# An antibody Fv against an EfeO-type cupredoxin-like protein

The target was an EfeO-type cupredoxin-like domain-containing protein from Micrococcaceae, and the sequence used may be a single domain of it. The site lay across several strands and their neighbouring loops.

Target sequence: MKAIQARAALPLTAALLLVGCASGGGSPGASTAQGTATASATATETTTATTAGAAITIKDFDYGAPLTVAPGAVVTVTNKDTAGHTVTVDDGSAFDVNVRGNGGTATFTAPSLPGTYPYHCTYHPNMHGTLTVK

Starting Fv: VH: EVQLEQSGAELMKPGASVKISCKATGYNIILAQLEWIKQRPGHSLEWIGEIQPLKGKTYYNEKVKGKVTFTADASSNTAYMQLSSLTSEDSAVYYCARNYIAFDYWGQGTTLTVSS VL: DIELTQSPATLSVTPGDSVSLSCRASQSVLKGLHWYQQKSHESPRLLIKYASTSLSGIPSRFSGSGSGTDFTLSINSVETEDFGVYFCQQLRDSTYTFGGGTKLDIK

A model of the two together, with the target as the first chain:
Amino acid sequence: MKAIQARAALPLTAALLLVGCASGGGSPGASTAQGTATASATATETTTATTAGAAITIKDFDYGAPLTVAPGAVVTVTNKDTAGHTVTVDDGSAFDVNVRGNGGTATFTAPSLPGTYPYHCTYHPNMHGTLTVK
Amino acid sequence: EVQLEQSGAELMKPGASVKISCKATGYNIILAQLEWIKQRPGHSLEWIGEIQPLKGKTYYNEKVKGKVTFTADASSNTAYMQLSSLTSEDSAVYYCARNYIAFDYWGQGTTLTVSS
Amino acid sequence: DIELTQSPATLSVTPGDSVSLSCRASQSVLKGLHWYQQKSHESPRLLIKYASTSLSGIPSRFSGSGSGTDFTLSINSVETEDFGVYFCQQLRDSTYTFGGGTKLDIK
């Protein structure tokens, strides 16, 4: 049995002790641990924290560290630059969101198929990021 | 498939308030942004504003600040726009639209007529 | 606010003609310009995103071009179902704006 169930779901890493979301690389917390699929994503705070943990923060024309999420996770994007940006998958149409500058936000749903999804800003071709779904 | 179903036409008097609904099916409204657009007869489309239902964040066109209020109810998968202190200039068709990739799905429109 | 000026306001054509519709922005929107079609008594429909990217299911006779401030929607060999009003839109700025529209009429 492959990690397909571990990738199917949602989000991951940390215990309730984590404050704030891990930037770019912050795992939503849904991972391979047996009981985790159950308890760690628990409670409204856990669900909210899992959602908050799936975050991309754009600053200085940079998406930050690569982000790993569960399939179908909600990803929140916050743009701290004055310029508007997008989060646009390089290949296909899995996600493409416009994010206002000056603290603007937007959301998108991570792809349902596990894999690595490079993305970019359609306005600024030198901006690149990576979303991993597992 | 994604559909946005708006509430029916409204006939209102000046000074009243009205609430227009936009019910989504085929997706959960917390997963995208939802836009409101006004179109008066013979005029272009005018963006009124946006709600991001996940956290309830709103953006309003400055021209309508104080006129409109957006809300959303995740449990019913429905967004609302309330217009207050109605005047004849508020007579228009109002659309809701999903903003996931530009405005990719639109409601059917709600006609508002304000007359004495 | 970024103003979008569309021209011509009305364009009368015979089916089979090829046409170009213009949208000019008051300041650069890079490629953040989108095109919609609105037929009589219908809601708008998204045709082109980011100046030149066609949505799935849009006939290949529609194409978009441009960047910065000047944009064009082209329709090669207009069909009777294409008549209606075409709007450009920008999402580059915090306040979203639409152009005034170009009405495509049958001659």

Heavy- and light-chain residues carry the prefixes H: and L:, and target residues have none. Numbering is sequential along each chain and follows no antibody scheme.

In the starting model, the heavy chain covered Val74, Asp96, Val97 and the strand from Thr105 to Phe108. The light chain reached Thr86, Asp96, Asn98, Thr122 and Tyr123, and both chains surrounded Arg100. Every structure and binding effect described here was predicted by computation, and none was measured. Each step modified the baseline, the best design up to that point, and was compared with it.

## Loops facing the strands and Arg100

Step 1 changed H:tyrosine 100 to histidine and was predicted to weaken binding greatly. This CDR-H3 tyrosine had rested against Val97 and Phe108. A smaller, more polar ring probably suited that hydrophobic patch less well, although the variant gave no reliable pose in which to check this.

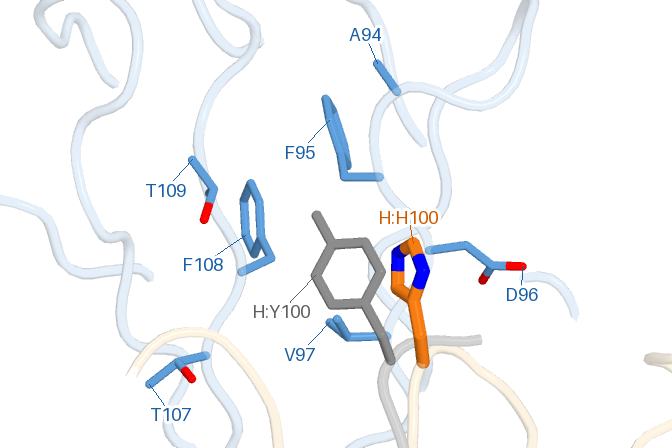
H:tyrosine 100 to histidine, overlaid on the earlier pose near Val97 and Phe108, with the old side chain gray, the new one orange and target residues blue. Dashes in these pictures mark polar contacts in a single prediction; a bond that most other predictions lack is treated as absent in the text.

Step 2, L:tyrosine 96 to arginine, was predicted to weaken binding sharply. From CDR-L3, the tyrosine had both lain against Arg100 and hydrogen-bonded to it. The variant could not be placed with confidence. Losing the ring and setting a positive charge beside another were both plausible causes.

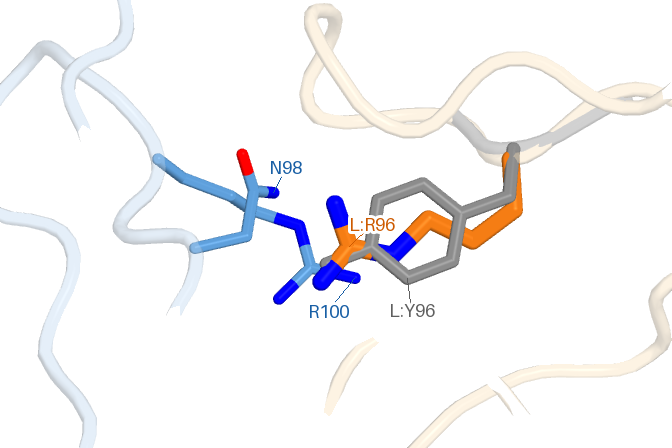
L:tyrosine 96 to arginine, overlaid on the earlier pose beside Asn98 and Arg100.

Step 3 combined H:glutamine 33 to arginine with L:tyrosine 96 to aspartate, and predicted binding was far weaker. The CDR-H1 glutamine had contacted Ala106 and hydrogen-bonded to the backbone and side chain of Thr107. Aspartate might seem a natural partner for Arg100, but it lacks the tyrosine's broad face. No dependable pose emerged, and the loss could not be assigned to either substitution.

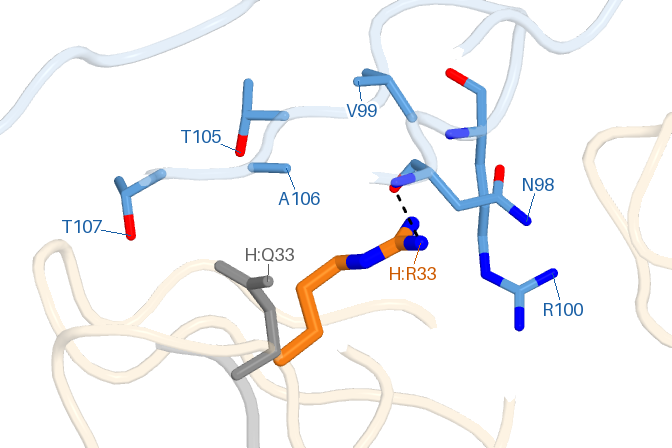
H:glutamine 33 to arginine, with Arg100, Ala106 and Thr107.

In step 4, H:isoleucine 30 to alanine was predicted to weaken binding severely. This CDR-H1 residue had only grazed Thr107, yet the variant had no trustworthy pose. The contacts did not explain the loss; the branched side chain may have supported the loop's shape.

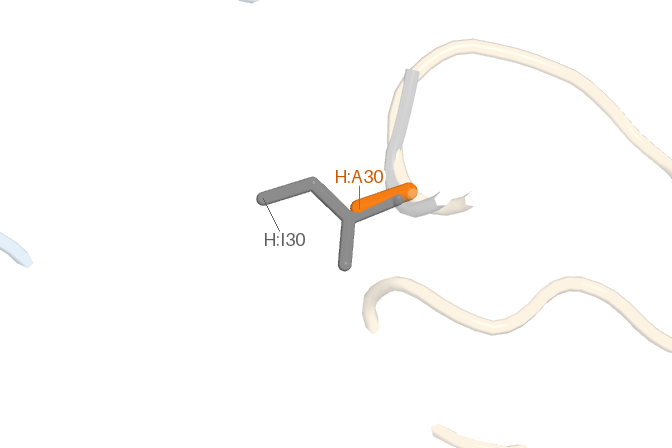
H:isoleucine 30 to alanine, overlaid on the earlier pose, with no target residue near enough to draw.

Step 5 paired H:glutamine 52 to leucine with L:leucine 30 to methionine, which together were predicted to weaken binding. The CDR-H2 glutamine had hydrogen-bonded to the backbone and side chain of Thr105, and the CDR-L1 leucine had leaned on Tyr123. A leucine side chain cannot make the glutamine's bonds, a possible cost, but the pose was uncertain and neither substitution was tried alone. The starting design remained the baseline.

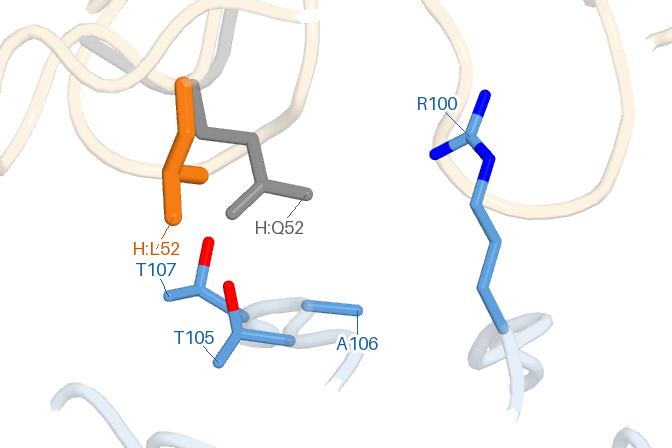
H:glutamine 52 to leucine, overlaid on the earlier pose beside Thr105, Ala106 and Thr107.

## CDR-H3 along Asp96, Val97 and Asn98

Step 6 made two substitutions, H:tyrosine 100 to isoleucine and H:isoleucine 101 to serine, and was predicted to strengthen binding. H:Ile100 kept the contact with Val97, gave up Phe108 and formed a backbone-to-backbone hydrogen bond with Asn98. At H:101, isoleucine had simply pressed against Asp96, whereas serine also hydrogen-bonded to it. The pose shifted, and L:Tyr50 gained contact with Tyr123. Both substitutions entered the baseline, though this step did not separate their effects.

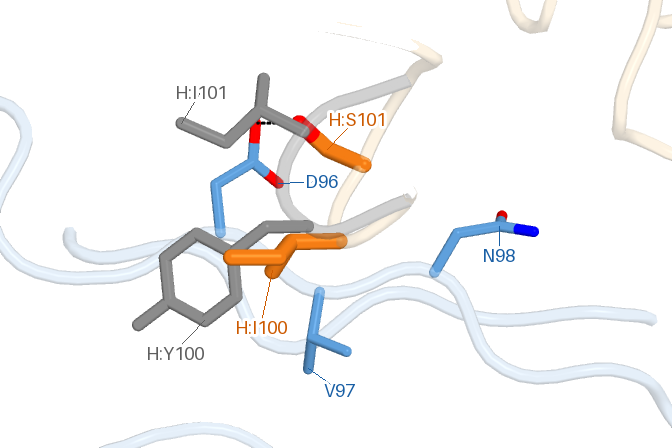
H:tyrosine 100 to isoleucine and H:isoleucine 101 to serine beside Asp96, Val97 and Asn98, with the old binder overlaid on the new pose.

Step 7 reverted H:serine 101 to isoleucine and was predicted to weaken binding markedly. The hydroxyl that had bonded to Asp96 was gone, and the complex could no longer be modelled confidently. Serine therefore mattered, at least alongside H:Ile100, probably because a small hydrogen-bond donor suits a carboxylate better than a bulky hydrocarbon does.

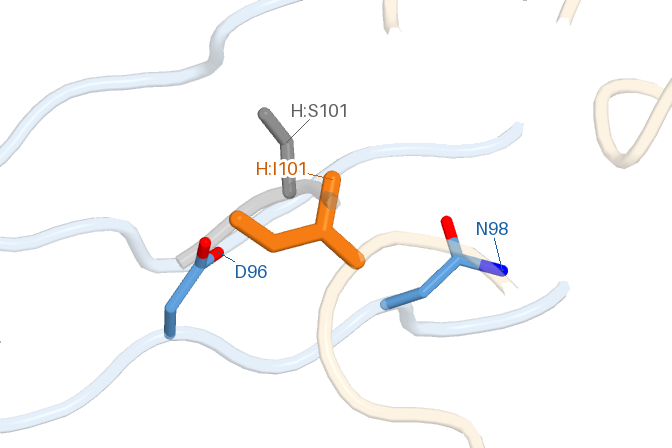
H:serine 101 to isoleucine, with Asp96 and Asn98.

Step 8 joined H:isoleucine 100 to tyrosine with L:glycine 32 to serine, giving much weaker predicted binding. The Fv adopted a different pose, in which the tyrosine met Phe108 but lacked the isoleucine's contact with Val97 and backbone bond to Asn98. In CDR-L1, serine lay against Tyr123 and hydrogen-bonded to it, where glycine had hardly reached it. Those new contacts apparently did not compensate for the rearrangement, which either substitution could have caused. Neither was kept.

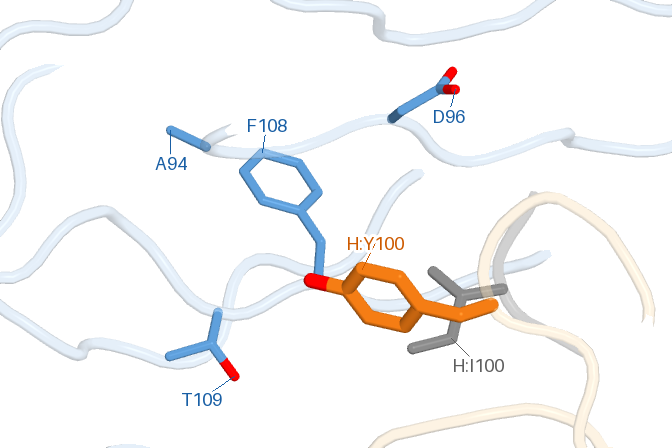
H:isoleucine 100 to tyrosine near Asp96 and Phe108, with the old binder overlaid on the new pose.

## CDR-L3 beside Asn98 and Arg100

Changing L:tyrosine 96 to histidine in step 9 was predicted to weaken binding. Histidine still hydrogen-bonded to Arg100 but no longer packed against it, and in the shifted pose L:Arg92 lost contact with Tyr123. This suggested that a hydrogen bond alone could not stand in for the larger ring. Tyrosine stayed.

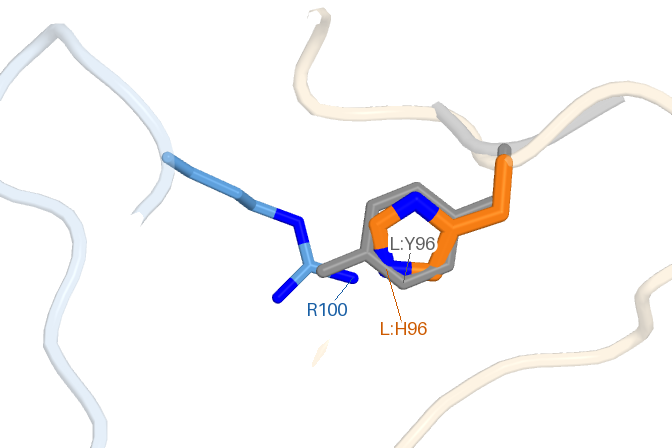
L:tyrosine 96 to histidine beside Arg100, with the old binder overlaid on the new pose.

Step 10, L:leucine 91 to threonine, left predicted binding about the same. Both residues bonded to Asn98 through their own backbone, which may explain the tolerance. As the pose shifted, H:Ser101 gained a backbone-to-backbone bond with Asp96 and L:Ser94 settled against Arg100. Meanwhile, H:Ile100 lost its contacts with Val97 and Asn98, and L:Tyr50 lost its bond to Asp96. Gains and losses seemed to cancel, and the baseline kept leucine.

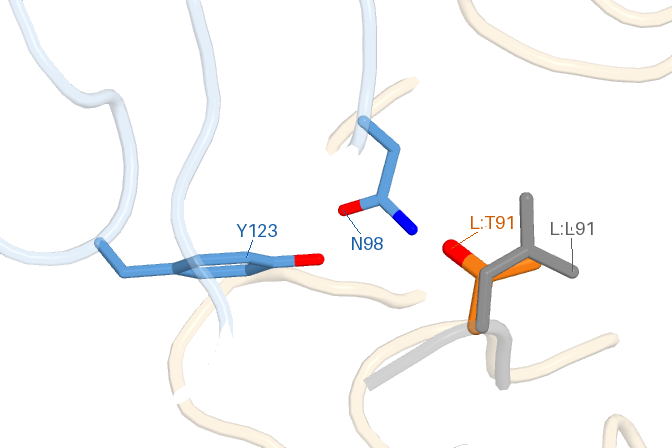
L:leucine 91 to threonine, with Asn98 and Tyr123.

## CDR-H1 and CDR-H2 around Val74 and Thr107

In step 11, H:glutamine 33 to glutamate was predicted to weaken binding greatly. Glutamine had sat against Ala106 and hydrogen-bonded to the Thr107 backbone, while the variant yielded no credible pose. Glutamate has almost the same shape but carries a negative charge and lacks the amide's hydrogen-bond donor. The position therefore appeared to favor a neutral amide, which was also consistent with step 3.

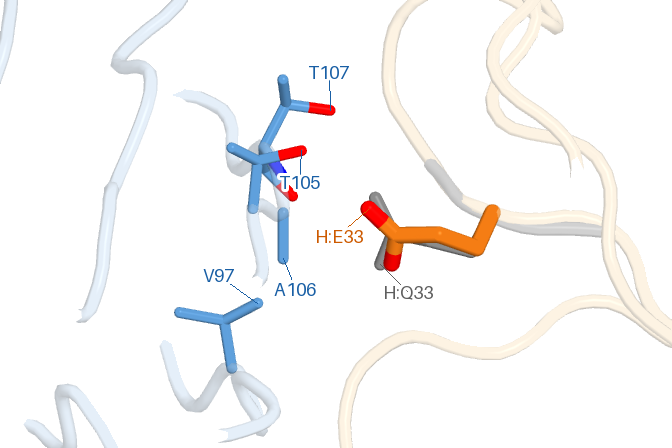
H:glutamine 33 to glutamate, overlaid on the earlier pose near Val97, Ala106 and Thr107.

Step 12 changed H:leucine 31 to glycine and was predicted to strengthen binding. Leucine had rested on Val74, whereas glycine only skimmed Val74, Thr107, Phe108 and Thr109. With a shift in pose, H:Ile30 took over the Val74 contact and H:Ser101 gained a backbone-to-backbone bond with Asp96. Removing the side chain may have let the loop and its neighbours seat better. Glycine was carried forward.

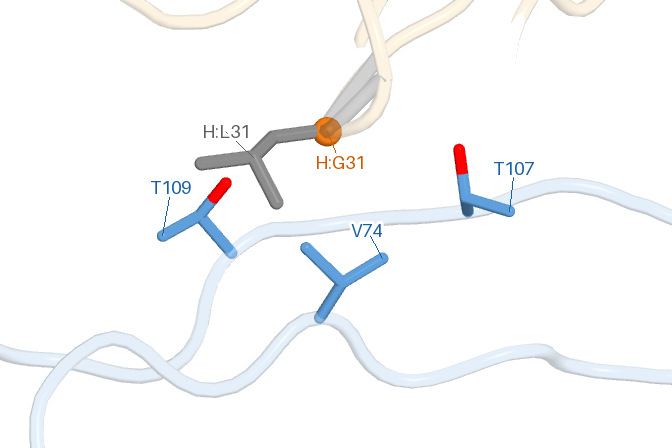
H:leucine 31 to glycine near Val74, Thr107 and Thr109, with the old binder overlaid on the new pose.

Step 13, H:leucine 54 to methionine, was predicted to weaken binding. The CDR-H2 leucine had contacted Thr107, and methionine reached Thr76 as well. The pose shifted, adding a hydrogen bond from H:Ser101 to the Asp96 backbone. These gains did not explain the outcome, though ordering a more flexible side chain may have carried a cost. Leucine was retained.

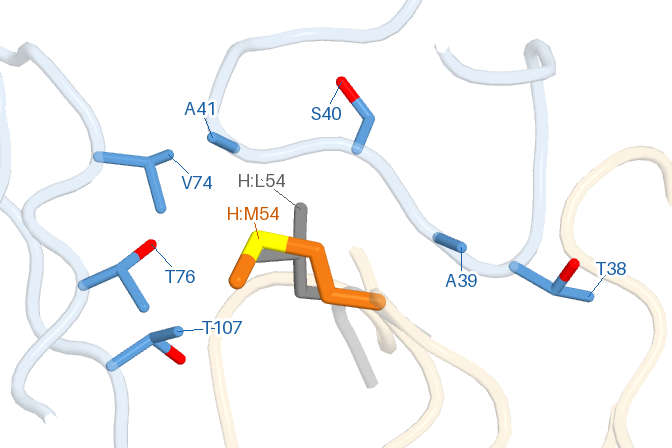
H:leucine 54 to methionine, with Val74, Thr76, Thr107 and the stretch from Thr38 to Ala41.

## CDR-L3 at Arg100 and Tyr123, and CDR-H1 at Val74

With L:tyrosine 96 to tryptophan in step 14, predicted binding was essentially unchanged. In a shifted pose, tryptophan lay against Arg100 without the tyrosine's hydrogen bond. Histidine had done the opposite and fared worse, so a broad aromatic face seemed to matter more here than the bond. The baseline kept tyrosine.

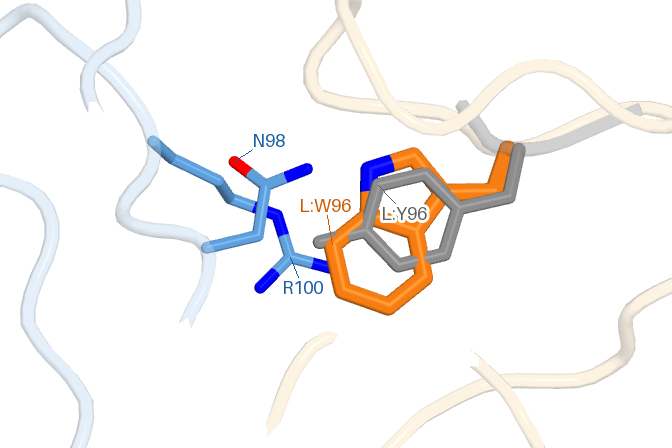
L:tyrosine 96 to tryptophan, with Asn98 and Arg100.

In step 15, L:arginine 92 to leucine was predicted to strengthen binding. Both side chains packed against Tyr123, and the pose shifted, so the contacts alone did not account for the gain. Leucine may have offered the ring a better nonpolar surface, and it removed a positive charge from a loop that also engaged Arg100. It became part of the baseline.

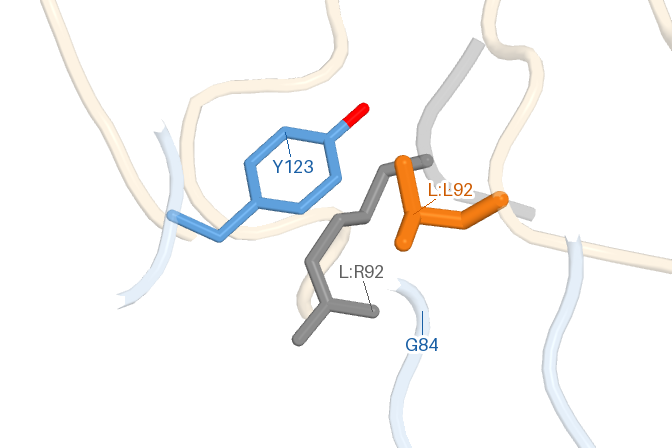
L:arginine 92 to leucine, with Gly84 and Tyr123.

Step 16 changed L:serine 94 to threonine, with no clear effect on predicted binding. The hydrogen bond from this residue's backbone to Arg100 persisted, and threonine, larger by a methyl group, also packed against the arginine. The extra contact apparently added little, and serine stayed.

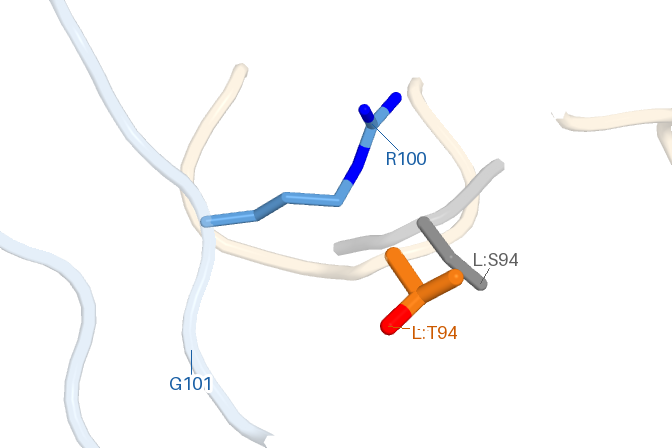
L:serine 94 to threonine, with Arg100 and Gly101.

Step 17, H:isoleucine 30 to threonine, was predicted to leave binding much as it was. Isoleucine had rested on Val74, while threonine only brushed Val74 and Thr107 in a shifted pose. Threonine shares isoleucine's branching at the beta carbon, which might explain why it was tolerated when alanine was not, although alanine had been tried on an earlier baseline. Isoleucine was retained.

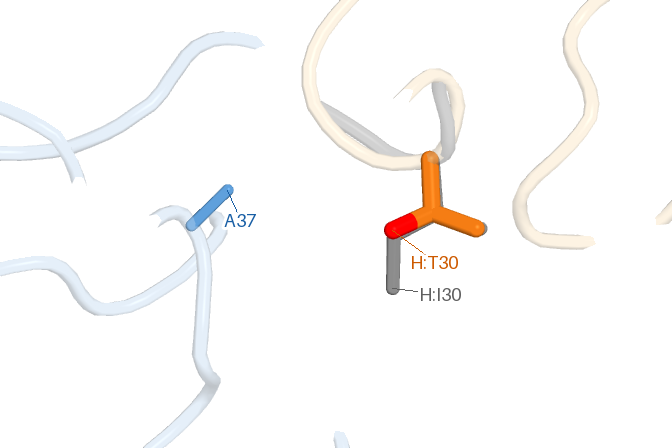
H:isoleucine 30 to threonine near Ala37, with the old binder overlaid on the new pose.

## The whole interface

The best design was the baseline set in step 15. It carried H:leucine 31 to glycine, H:tyrosine 100 to isoleucine, H:isoleucine 101 to serine and L:arginine 92 to leucine. Together these were predicted to strengthen binding greatly over the start, and the interface was modelled with confidence.

Final Fv: VH: EVQLEQSGAELMKPGASVKISCKATGYNIIGAQLEWIKQRPGHSLEWIGEIQPLKGKTYYNEKVKGKVTFTADASSNTAYMQLSSLTSEDSAVYYCARNISAFDYWGQGTTLTVSS VL: DIELTQSPATLSVTPGDSVSLSCRASQSVLKGLHWYQQKSHESPRLLIKYASTSLSGIPSRFSGSGSGTDFTLSINSVETEDFGVYFCQQLLDSTYTFGGGTKLDIK

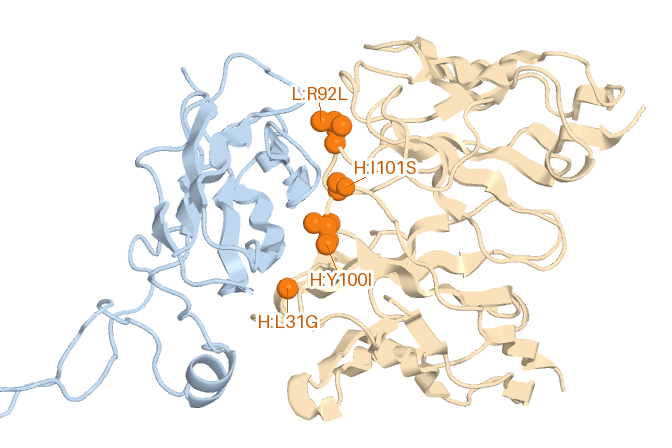
The whole final complex, with the target pale blue, the binder pale orange and the side chains that differ from the start as orange spheres.

Along the target's strands, the predictions favored neutral hydrogen-bonding side chains: serine at H:101 for Asp96 and glutamine at H:33 for Thr107. Glutamine at H:52 for Thr105 and isoleucine at H:100 over Val97 also belonged to the favored arrangement, though their support came from paired substitutions. Around Arg100, the preference was for a large aromatic at L:96, either tyrosine or tryptophan. Salt bridges from H:Glu50 to Arg100 and from L:Lys49 to Asp96 completed this core with the rings of H:Tyr59 and L:Tyr50, none of which was varied.

Elsewhere, the models favored leucine at L:92 against Tyr123, leucine at H:54 against Thr107, and glycine at H:31 beside a beta-branched residue at H:30. Threonine was tolerated at L:91 and L:94, which bonded through their backbones.

The predictions argued against a charge at H:33, a bulky hydrophobe at H:101, histidine at H:100, arginine or histidine at L:96, alanine at H:30 and methionine at H:54. Added contacts alone were a poor guide, and the favored side chains were those that appeared to match their partner's chemistry while leaving neighbouring residues room to settle.